# A nanobody against a Mesorhizobium thermonuclease family protein

A surface that mixes carboxylates, arginines and small hydrophobic side chains poses a problem of placement. A binder must cover the nonpolar groups while giving each charge it shields from water a suitable partner. Here the surface belonged to a thermonuclease family protein from Mesorhizobium, and the binder was a 120-residue nanobody.

Target sequence: MRVFPGAALLLAAALQLAFTPGAGAADVTVVDGDSMIYDGRQVEIWGIIAPSRSETCTTLQNEKWDCGERAFSQLSAAASDPTFACEDKEPGFVVCHAGGLDVGLLLVKEGLVRARQGYKDVEARAREAGIGLWQ

Starting nanobody: EVQLVESGGGLVQAGGSLRLSCAASGFTSSIKRTYWYRQAPGKEREWVAAITSDGSTAYADSVKGRFTISRDNSKNTVYLQMNSLKPEDTAVYYCNVVAYPNILEVTTYWGQGTQVTVSS

Predicted structure:
């Protein structure tokens, strides 16, 4: 008869506690694709620079698209996720996660924002793939 | 030299209106966003409204429908139109400007503030 150690049960219980949500998400107002008011604090998303909110962009085929609104809408969707949370990276700059995903990295990966630092390789891949701003 | 000059504050009766101005000068880089904040006596500074360089706006819940932020790009000036004023709007109002001097740097600037007093 093989006895299984109770360590796996303790990990399962700890994991359940880690996913117990608080009452609500932070009080978030998104200003544009790279900035928000987060629990009353003016913050910038670390590592990115977004188009202005009402900005239109043009593809290589001269097709217009609402690139500013797309970046704004994507950040707004992430900020509405109950798991959305931000941590200070540098004074006035935050790294945010939604569903365990780095939101700034995701925005760069989708070609919705430019990389400032830290995400330059991700931007290079979006450029090569002709995604979003690079289409 | 960068300067932000707020003006338009004063004493007004409840239900009245004021228009604040934030005139920006001396910037060598693009202004990205302008914010209005206020600080009542004994309270922490709180955000009121924001406007992007292209005119998109956002408001704190406490002022939605009463306050309007706008900009005049030709004068590099941002306005806060405050209507239906209440005694709880009494505060020093500050403008804050975010500018990007280069891709790796973000700089913020504060004005000196303008007093708004709303009497009942």
């Amino acid at each position: 008869m093989r006895v299984f150690p109770g360590a796996a049960l303790l990990l399962a219980a700890a994991l359940q506690l880690a996913f117990t949500p608080g009452a609500g998400a932070a009080d978030v107002t998104v200003v544009d694709g790279d900035s928000m008011i987060y629990d009353g604090r003016q913050v910038e998303i670390w590592g990115i620079i977004a188009p202005s909110r009402s900005e239109t962009c043009t593809t290589l085929q001269n097709e217009k698209w609402d690139c500013g609104e797309r970046a704004f809408s994507q950040l707004s969707a992430a900020a509405s996720d109950p798991t959305f949370a931000c941590e200070d990276k540098e004074p006035g700059f935050v790294v945010c996660h939604a569903g365990g995903l780095d939101v700034g990295l995701l925005l760069v990966k989708e070609g919705l924002v430019r990389a400032r630092q830290g995400y330059k390789d991700v931007e290079a891949r979006a450029r090569e793939a002709g995604i979003g701003l690079w289409q | 030299e960068v300067q932000l000059v707020e003006s338009g504050g004063g004493l007004v009766q409840a239900g009245g209106s004021l228009r604040l101005s934030c005139a920006a000068s001396g910037f060598t880089s693009s202004i990205k966003r302008t914010y209005w904040y206020r600080q009542a006596p004994g309270k922490e500074r709180e955000w009121v409204a924001a406007i992007t360089s292209d005119g998109s706006t956002a408001y704190a819940d406490s002022v939605k429908g009463r306050f309007t932020i706008s900009r005049d790009n030709s004068k590099n000036t941002v306005y806060l139109q405050m209507n239906s004023l209440k005694p709880e709007d009494t505060a020093v109002y500050y403008c804050n400007v975010v500018a990007y001097p280069n891709i790796l740097e973000v700089t913020t600037y504060w004005g000196q503030g303008t007093q708004v007093t709303v009497s009942s």

All structures were predicted, and the effect of each replacement was inferred from those models rather than measured. Residues are numbered sequentially along each chain, without an antibody numbering scheme. Each round altered the parent, the best design up to that point.

## The strand face and its margins

Round 1 made the replacements L104G and V106A in CDR3. The binder's L104 had grazed target R116, and its V106 had rested on target F93. Predicted binding fell sharply, and the parent was kept. The model could not place the variant reliably. Smaller side chains offer less packing surface, and glycine may also have loosened the loop.

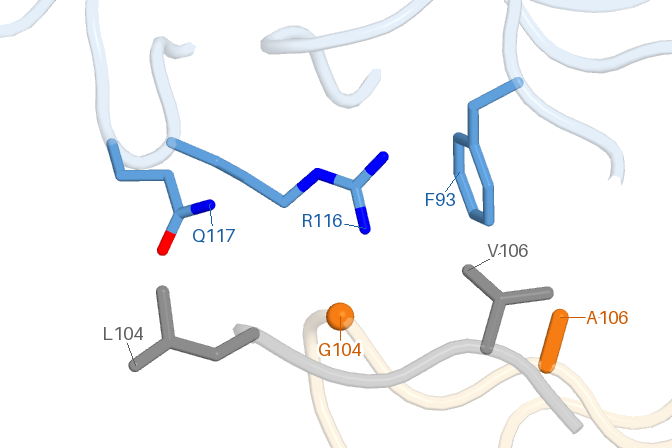
L104G and V106A near target F93, R116 and Q117, with old side chains in gray, new ones in orange and target residues in blue. These views use one predicted model apiece and draw its polar contacts as dashes; some don't hold up in repeat predictions, and the text doesn't count them.

Round 2 combined Y35M with T108S. The binder's Y35 had lain against target I37 and Q42, while its T108 only brushed Q42. Predicted affinity was greatly reduced, and no dependable complex emerged. Losing the flat aromatic ring was a plausible cause, though it was not tested alone.

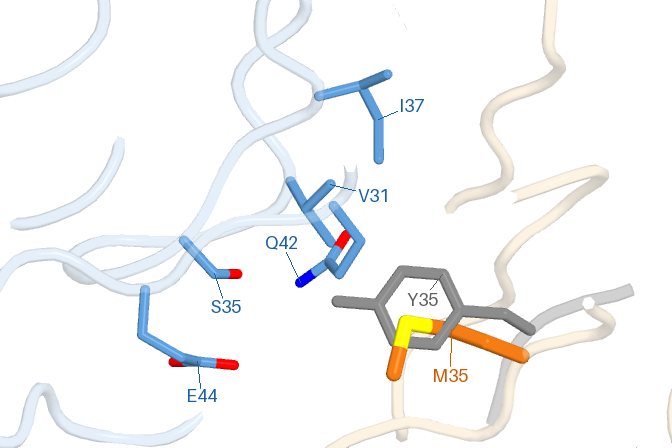
Y35M beside target V31, I37 and Q42.

Round 3 introduced R33L, T52S and S53P. The binder's R33 had formed salt bridges with target D32, D34 and E44 and a hydrogen bond with S35. Its T52 had lightly touched target V31 and D32, and its S53 target S52. According to the model, binding decreased steeply, leaving the orientation uncertain. Leucine probably left the acidic cluster without a partner, and proline may have distorted CDR2.

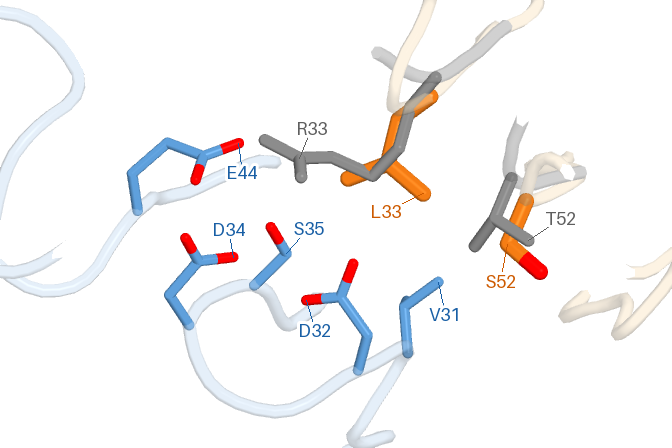
R33L and T52S near target V31, D32, D34 and E44.

Round 4 paired S56M with V98L. The binder's S56 had sat against target R53, and its V98 at the fringe of target Q42 and E44. The pair was predicted to be highly detrimental relative to the parent and gave no trustworthy arrangement. Both side chains grew, so crowding was possible, but the contacts did not establish a cause.

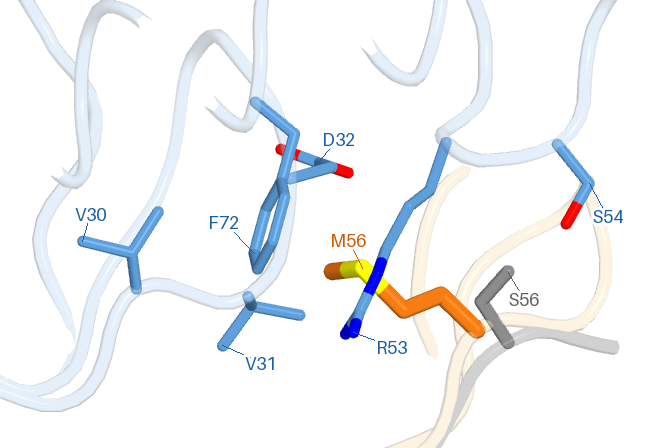
S56M near target V31, R53 and S54, overlaid on the parent's pose.

## CDR2 and its neighbours

Round 5 made A58L and L104Y. The binder's A58 had scarcely reached target T29, and its L104 had grazed target R116. With these in place, the modelled nanobody bound better, and it became the parent.

The binder's L58 now packed on target T29 and V31, whereas its Y104 only skimmed target I49. The whole nanobody also shifted: its K32 gained a salt bridge to target D32, and its T52 settled on target V31. Meanwhile binder W47 left target T29 and binder A50 left target V31. Leucine's longer reach seemed to suit this nonpolar patch, although neither replacement could be credited alone.

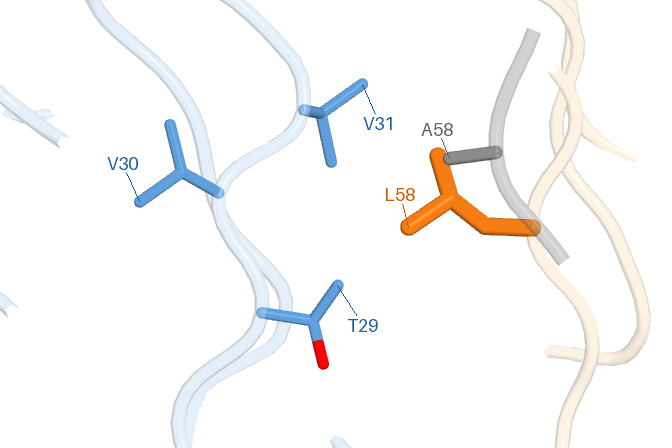
A58L beside target T29, V30 and V31.

Round 6 tried Y35L, S53T and D54I. The binder's Y35 had packed against and hydrogen-bonded to target Q42. Its S53 had hydrogen-bonded to the target's S52–S54 loop, where its D54 formed a salt bridge with R53 but also lay near the like-charged E69. Computed binding dropped heavily, with no reliable placement. Any relief from repulsion was probably outweighed by the loss of polar partners.

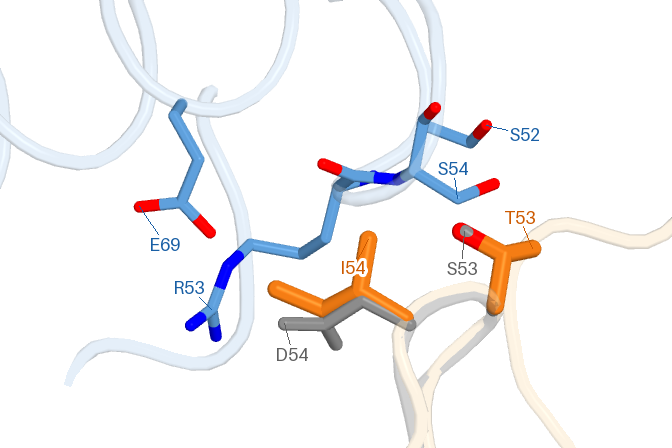
S53T and D54I near target S52, R53, S54 and E69, overlaid on the parent's pose.

Round 7 combined T52L and D54Y. The binder's T52 had nestled against target V31 and R53, beside the salt bridge from binder D54. Expected affinity was much lower, and the model settled on no convincing complex. Tyrosine removed the charge facing the target's arginine, and both larger residues may have crowded the loop.

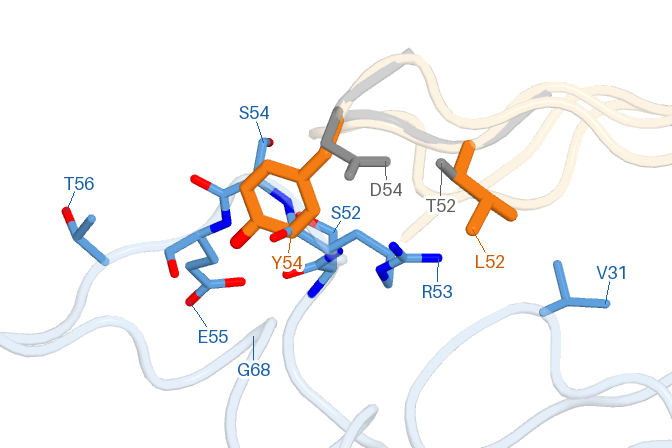
T52L and D54Y near target V31, R53 and S54, overlaid on the parent's pose.

## CDR1 and the rim of the acidic cluster

Round 8 introduced K32R, Y100S and I103Y. The binder's K32 had paired with target D32 and D34, hydrogen-bonded to the backbone of A50 and packed on S52. Its Y100 had packed on target I49 and bonded to the backbone of A50 and S52, while its I103 had brushed target I49 and R114. The model indicated increased binding, and all three replacements were carried forward.

The binder's R32 kept the links to target D34, A50 and S52 and added packing on I49, but lacked the D32 salt bridge. Its S100 made little contact, while its Y103 and Y104 both lay against target R114. Aromatic rings pack well on arginine, which may have repaid the contacts surrendered at position 100.

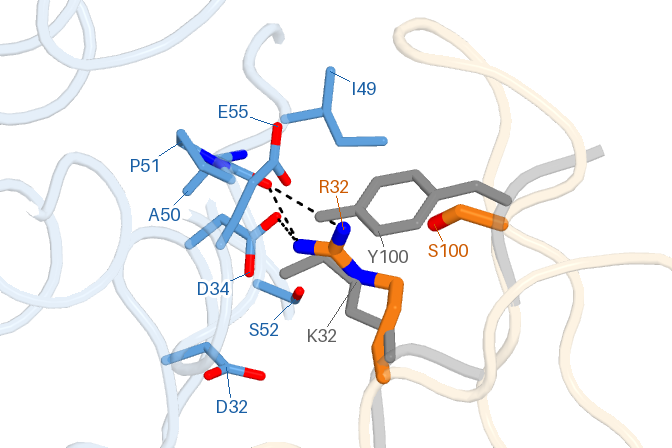
K32R and Y100S near target D32, D34, I49, A50 and S52.

Round 9 made R32Y and D54Y. The binder's R32 had formed a salt bridge with target D34, and its D54 another with target R53. Against the new parent, the change was predicted to be severely harmful, and the pose became uncertain. Neutral rings presumably could not substitute for the two complementary charges.

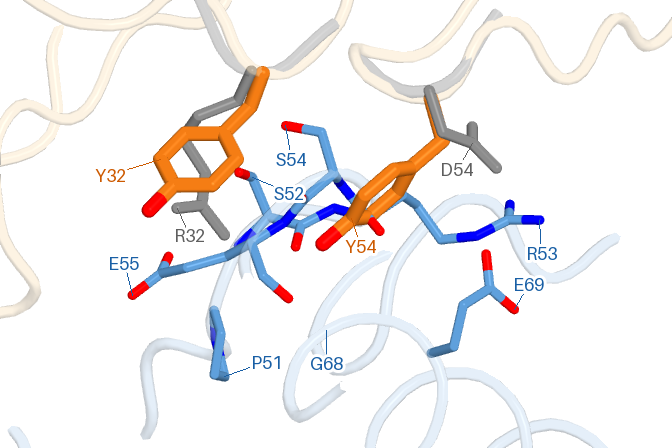
R32Y and D54Y near target S52, R53, S54 and E69, overlaid on the parent's pose.

Round 10 brought together Y35S, T52L and E105S. The binder's Y35 had covered target V31, I37 and Q42, its T52 had packed on target V31 and R53, and its E105 had just reached target I49. This nanobody was expected to bind far worse and could not be positioned with confidence. Serine probably left the strand face uncovered, while leucine again may have fitted poorly.

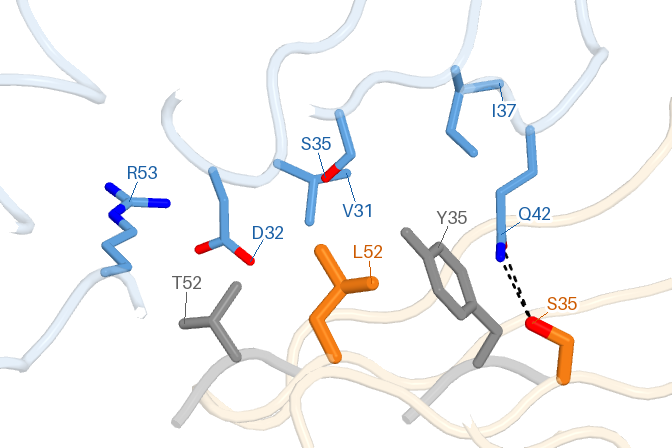
Y35S and T52L beside target V31, I37, Q42 and R53.

## CDR1, CDR3 and the charged surfaces

Round 11 made R32K, Y103I and Y104F. The binder's R32 had engaged target D34, I49, A50 and S52. Both tyrosines had packed on target R114, and Y104 had also hydrogen-bonded to target R127 and, through its backbone, to R116. Predicted binding went down markedly.

The binder's K32 retained target D34 and A50 but lost its packing, and its I103 still met target R114. Its F104 merely skimmed target I49, and its Y35 lost target I37. The missing hydroxyl and withdrawn ring at 104 may have contributed.

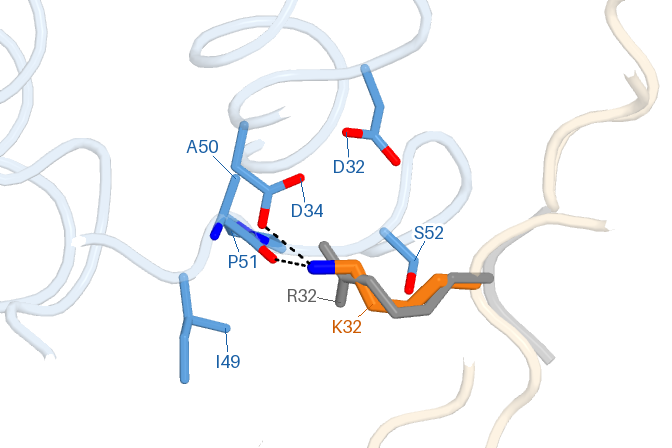
R32K near target D32, D34, I49 and S52.

Round 12 tested R33H, Y35N and Y104D. The binder's R33 had bridged to the acidic cluster, its Y35 had covered the strand face, and its Y104 had met target R114, R116 and R127. Modelled affinity was greatly diminished, with no credible pose. Histidine is short and mostly neutral, and removing both rings probably cost packing that an aspartate near arginines could not replace.

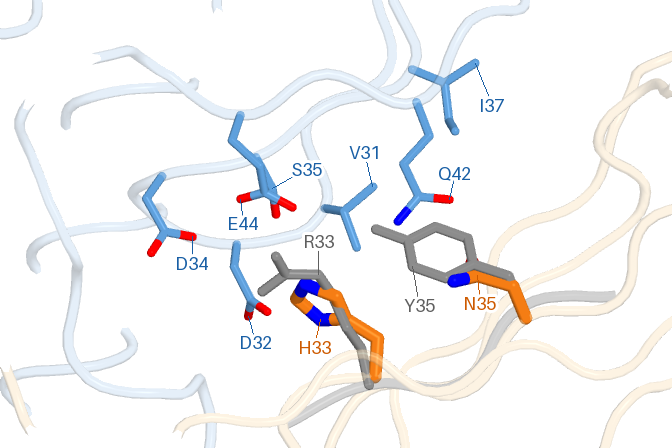
R33H and Y35N near target D32, D34, Q42 and E44, overlaid on the parent's pose.

Round 13 placed phenylalanine at three sites: R32F, Y35F and Y104F. The binder's R32 had paired with target D34, its Y35 had packed on target V31, I37 and Q42, and its Y104 had bonded to target R127. The model showed a large decrease in binding and no secure placement. Bulk alone seemed insufficient once a charge and two hydroxyls were gone.

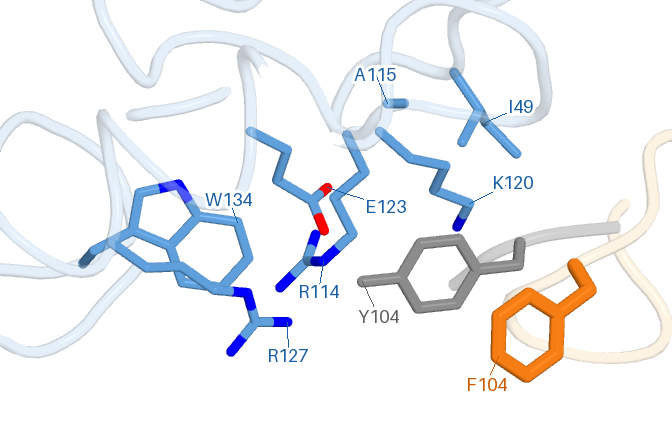
Y104F near target R114, E123 and R127, overlaid on the parent's pose.

Round 14 combined R32K with Y103F. The binder's R32 had reached target D34, I49, A50 and S52, and its Y103 had rested on target R114. The pair was predicted to be detrimental, though less severely than the preceding changes.

The binder's F103 packed on target R114 and W134, and its Y104 gained target E123 while losing the bond to R116. Its K32 kept the salt bridge but left target I49 and approached the positive R114, and its Y35 lost target I37. Repulsion and lost packing may have outweighed the new contacts.

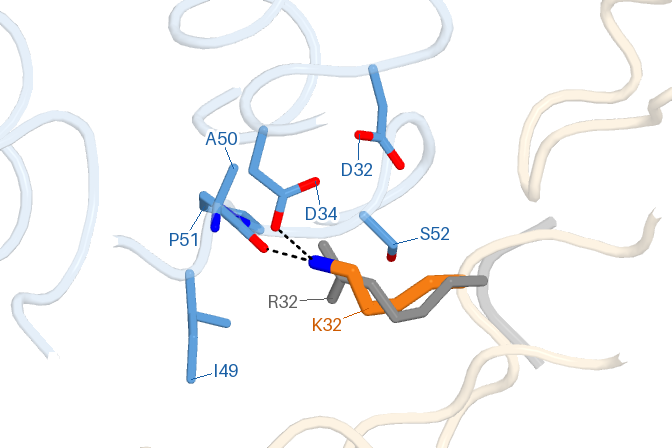
R32K near target D32, D34, A50 and S52.

Round 15 introduced S56L, Y103N and Y104M. The binder's S56 had hydrogen-bonded to target R53, and both tyrosines had lain on target R114. The resulting nanobody was modelled as binding much less well.

Its L56 packed on target R53 without the hydrogen bond, its N103 barely met target I49, and its M104 kept only the backbone bond to target R116. Binder Y35 and T52 also lost target V31. Uncovering R114 and V31 probably contributed to the decline.

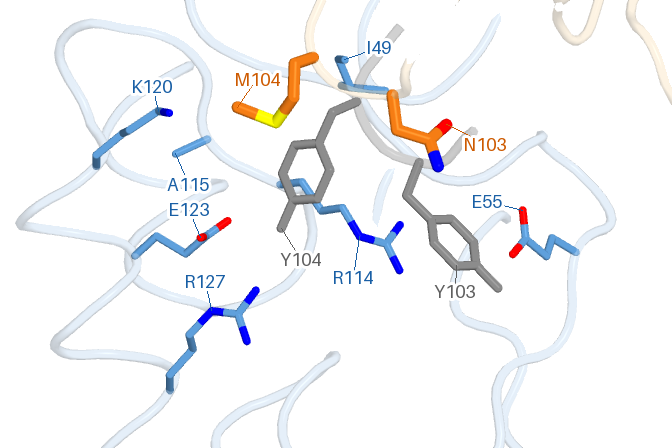
Y103N and Y104M near target I49, R114 and R127.

Round 16 paired R33N with V106K. The binder's R33 had formed salt bridges with target D32, D34 and E44 and a hydrogen bond with S35, while its V106 had packed on target I49. Predicted binding went up, and both replacements were kept.

The binder's K106 took over target D34, E44 and S35 while still packing on I49. Its N33 hydrogen-bonded to target D32 and packed on V31, and its R32 gained a salt bridge to D32 while losing I49. Binder D61 came near the like-charged target D27. The positive charge had effectively moved from CDR1 to CDR3, which may explain why R33 could be spared here but not in rounds 3 and 12, where no new cation was supplied.

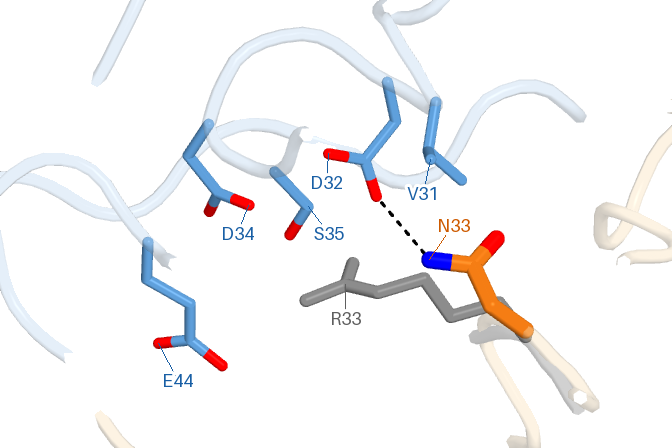
R33N beside target V31, D32, D34, S35 and E44.

## The assembled interface

The best design came from round 16 and carried K32R, R33N, A58L, Y100S, I103Y, L104Y and V106K. It had a confidently modelled interface and was predicted to bind far better than the starting nanobody.

Final sequence: EVQLVESGGGLVQAGGSLRLSCAASGFTSSIRNTYWYRQAPGKEREWVAAITSDGSTLYADSVKGRFTISRDNSKNTVYLQMNSLKPEDTAVYYCNVVASPNYYEKTTYWGQGTQVTVSS

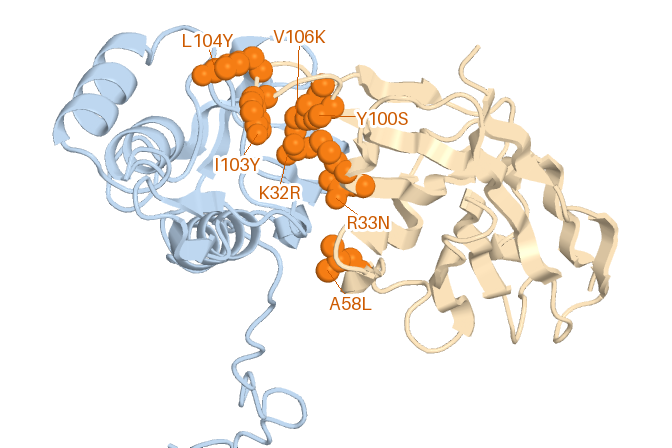
The final complex, with the target in pale blue, the binder in pale orange and side chains that differ from the start as orange spheres.

Because replacements always came in groups, the preferences of single positions remained inferences. The predictions favored positive charges facing target D32, D34 and E44, supplied by binder R32 and K106 with a small polar N33 alongside. On the strand face, they favored binder L58 and T52 around target V31, with binder Y35, Y37 and W47 covering V31, Q42 and I37. The target's S52–S54 loop was best met by small polar residues, binder S53, D54 and S56, with the aspartate opposite R53. Against target R114, the models preferred tyrosines at binder positions 103 and 104.

The predictions disfavored removing a cation from the acidic cluster without supplying another, putting bulky hydrophobic residues in the CDR2 turn, and giving up the tyrosines at binder positions 35, 103 and 104.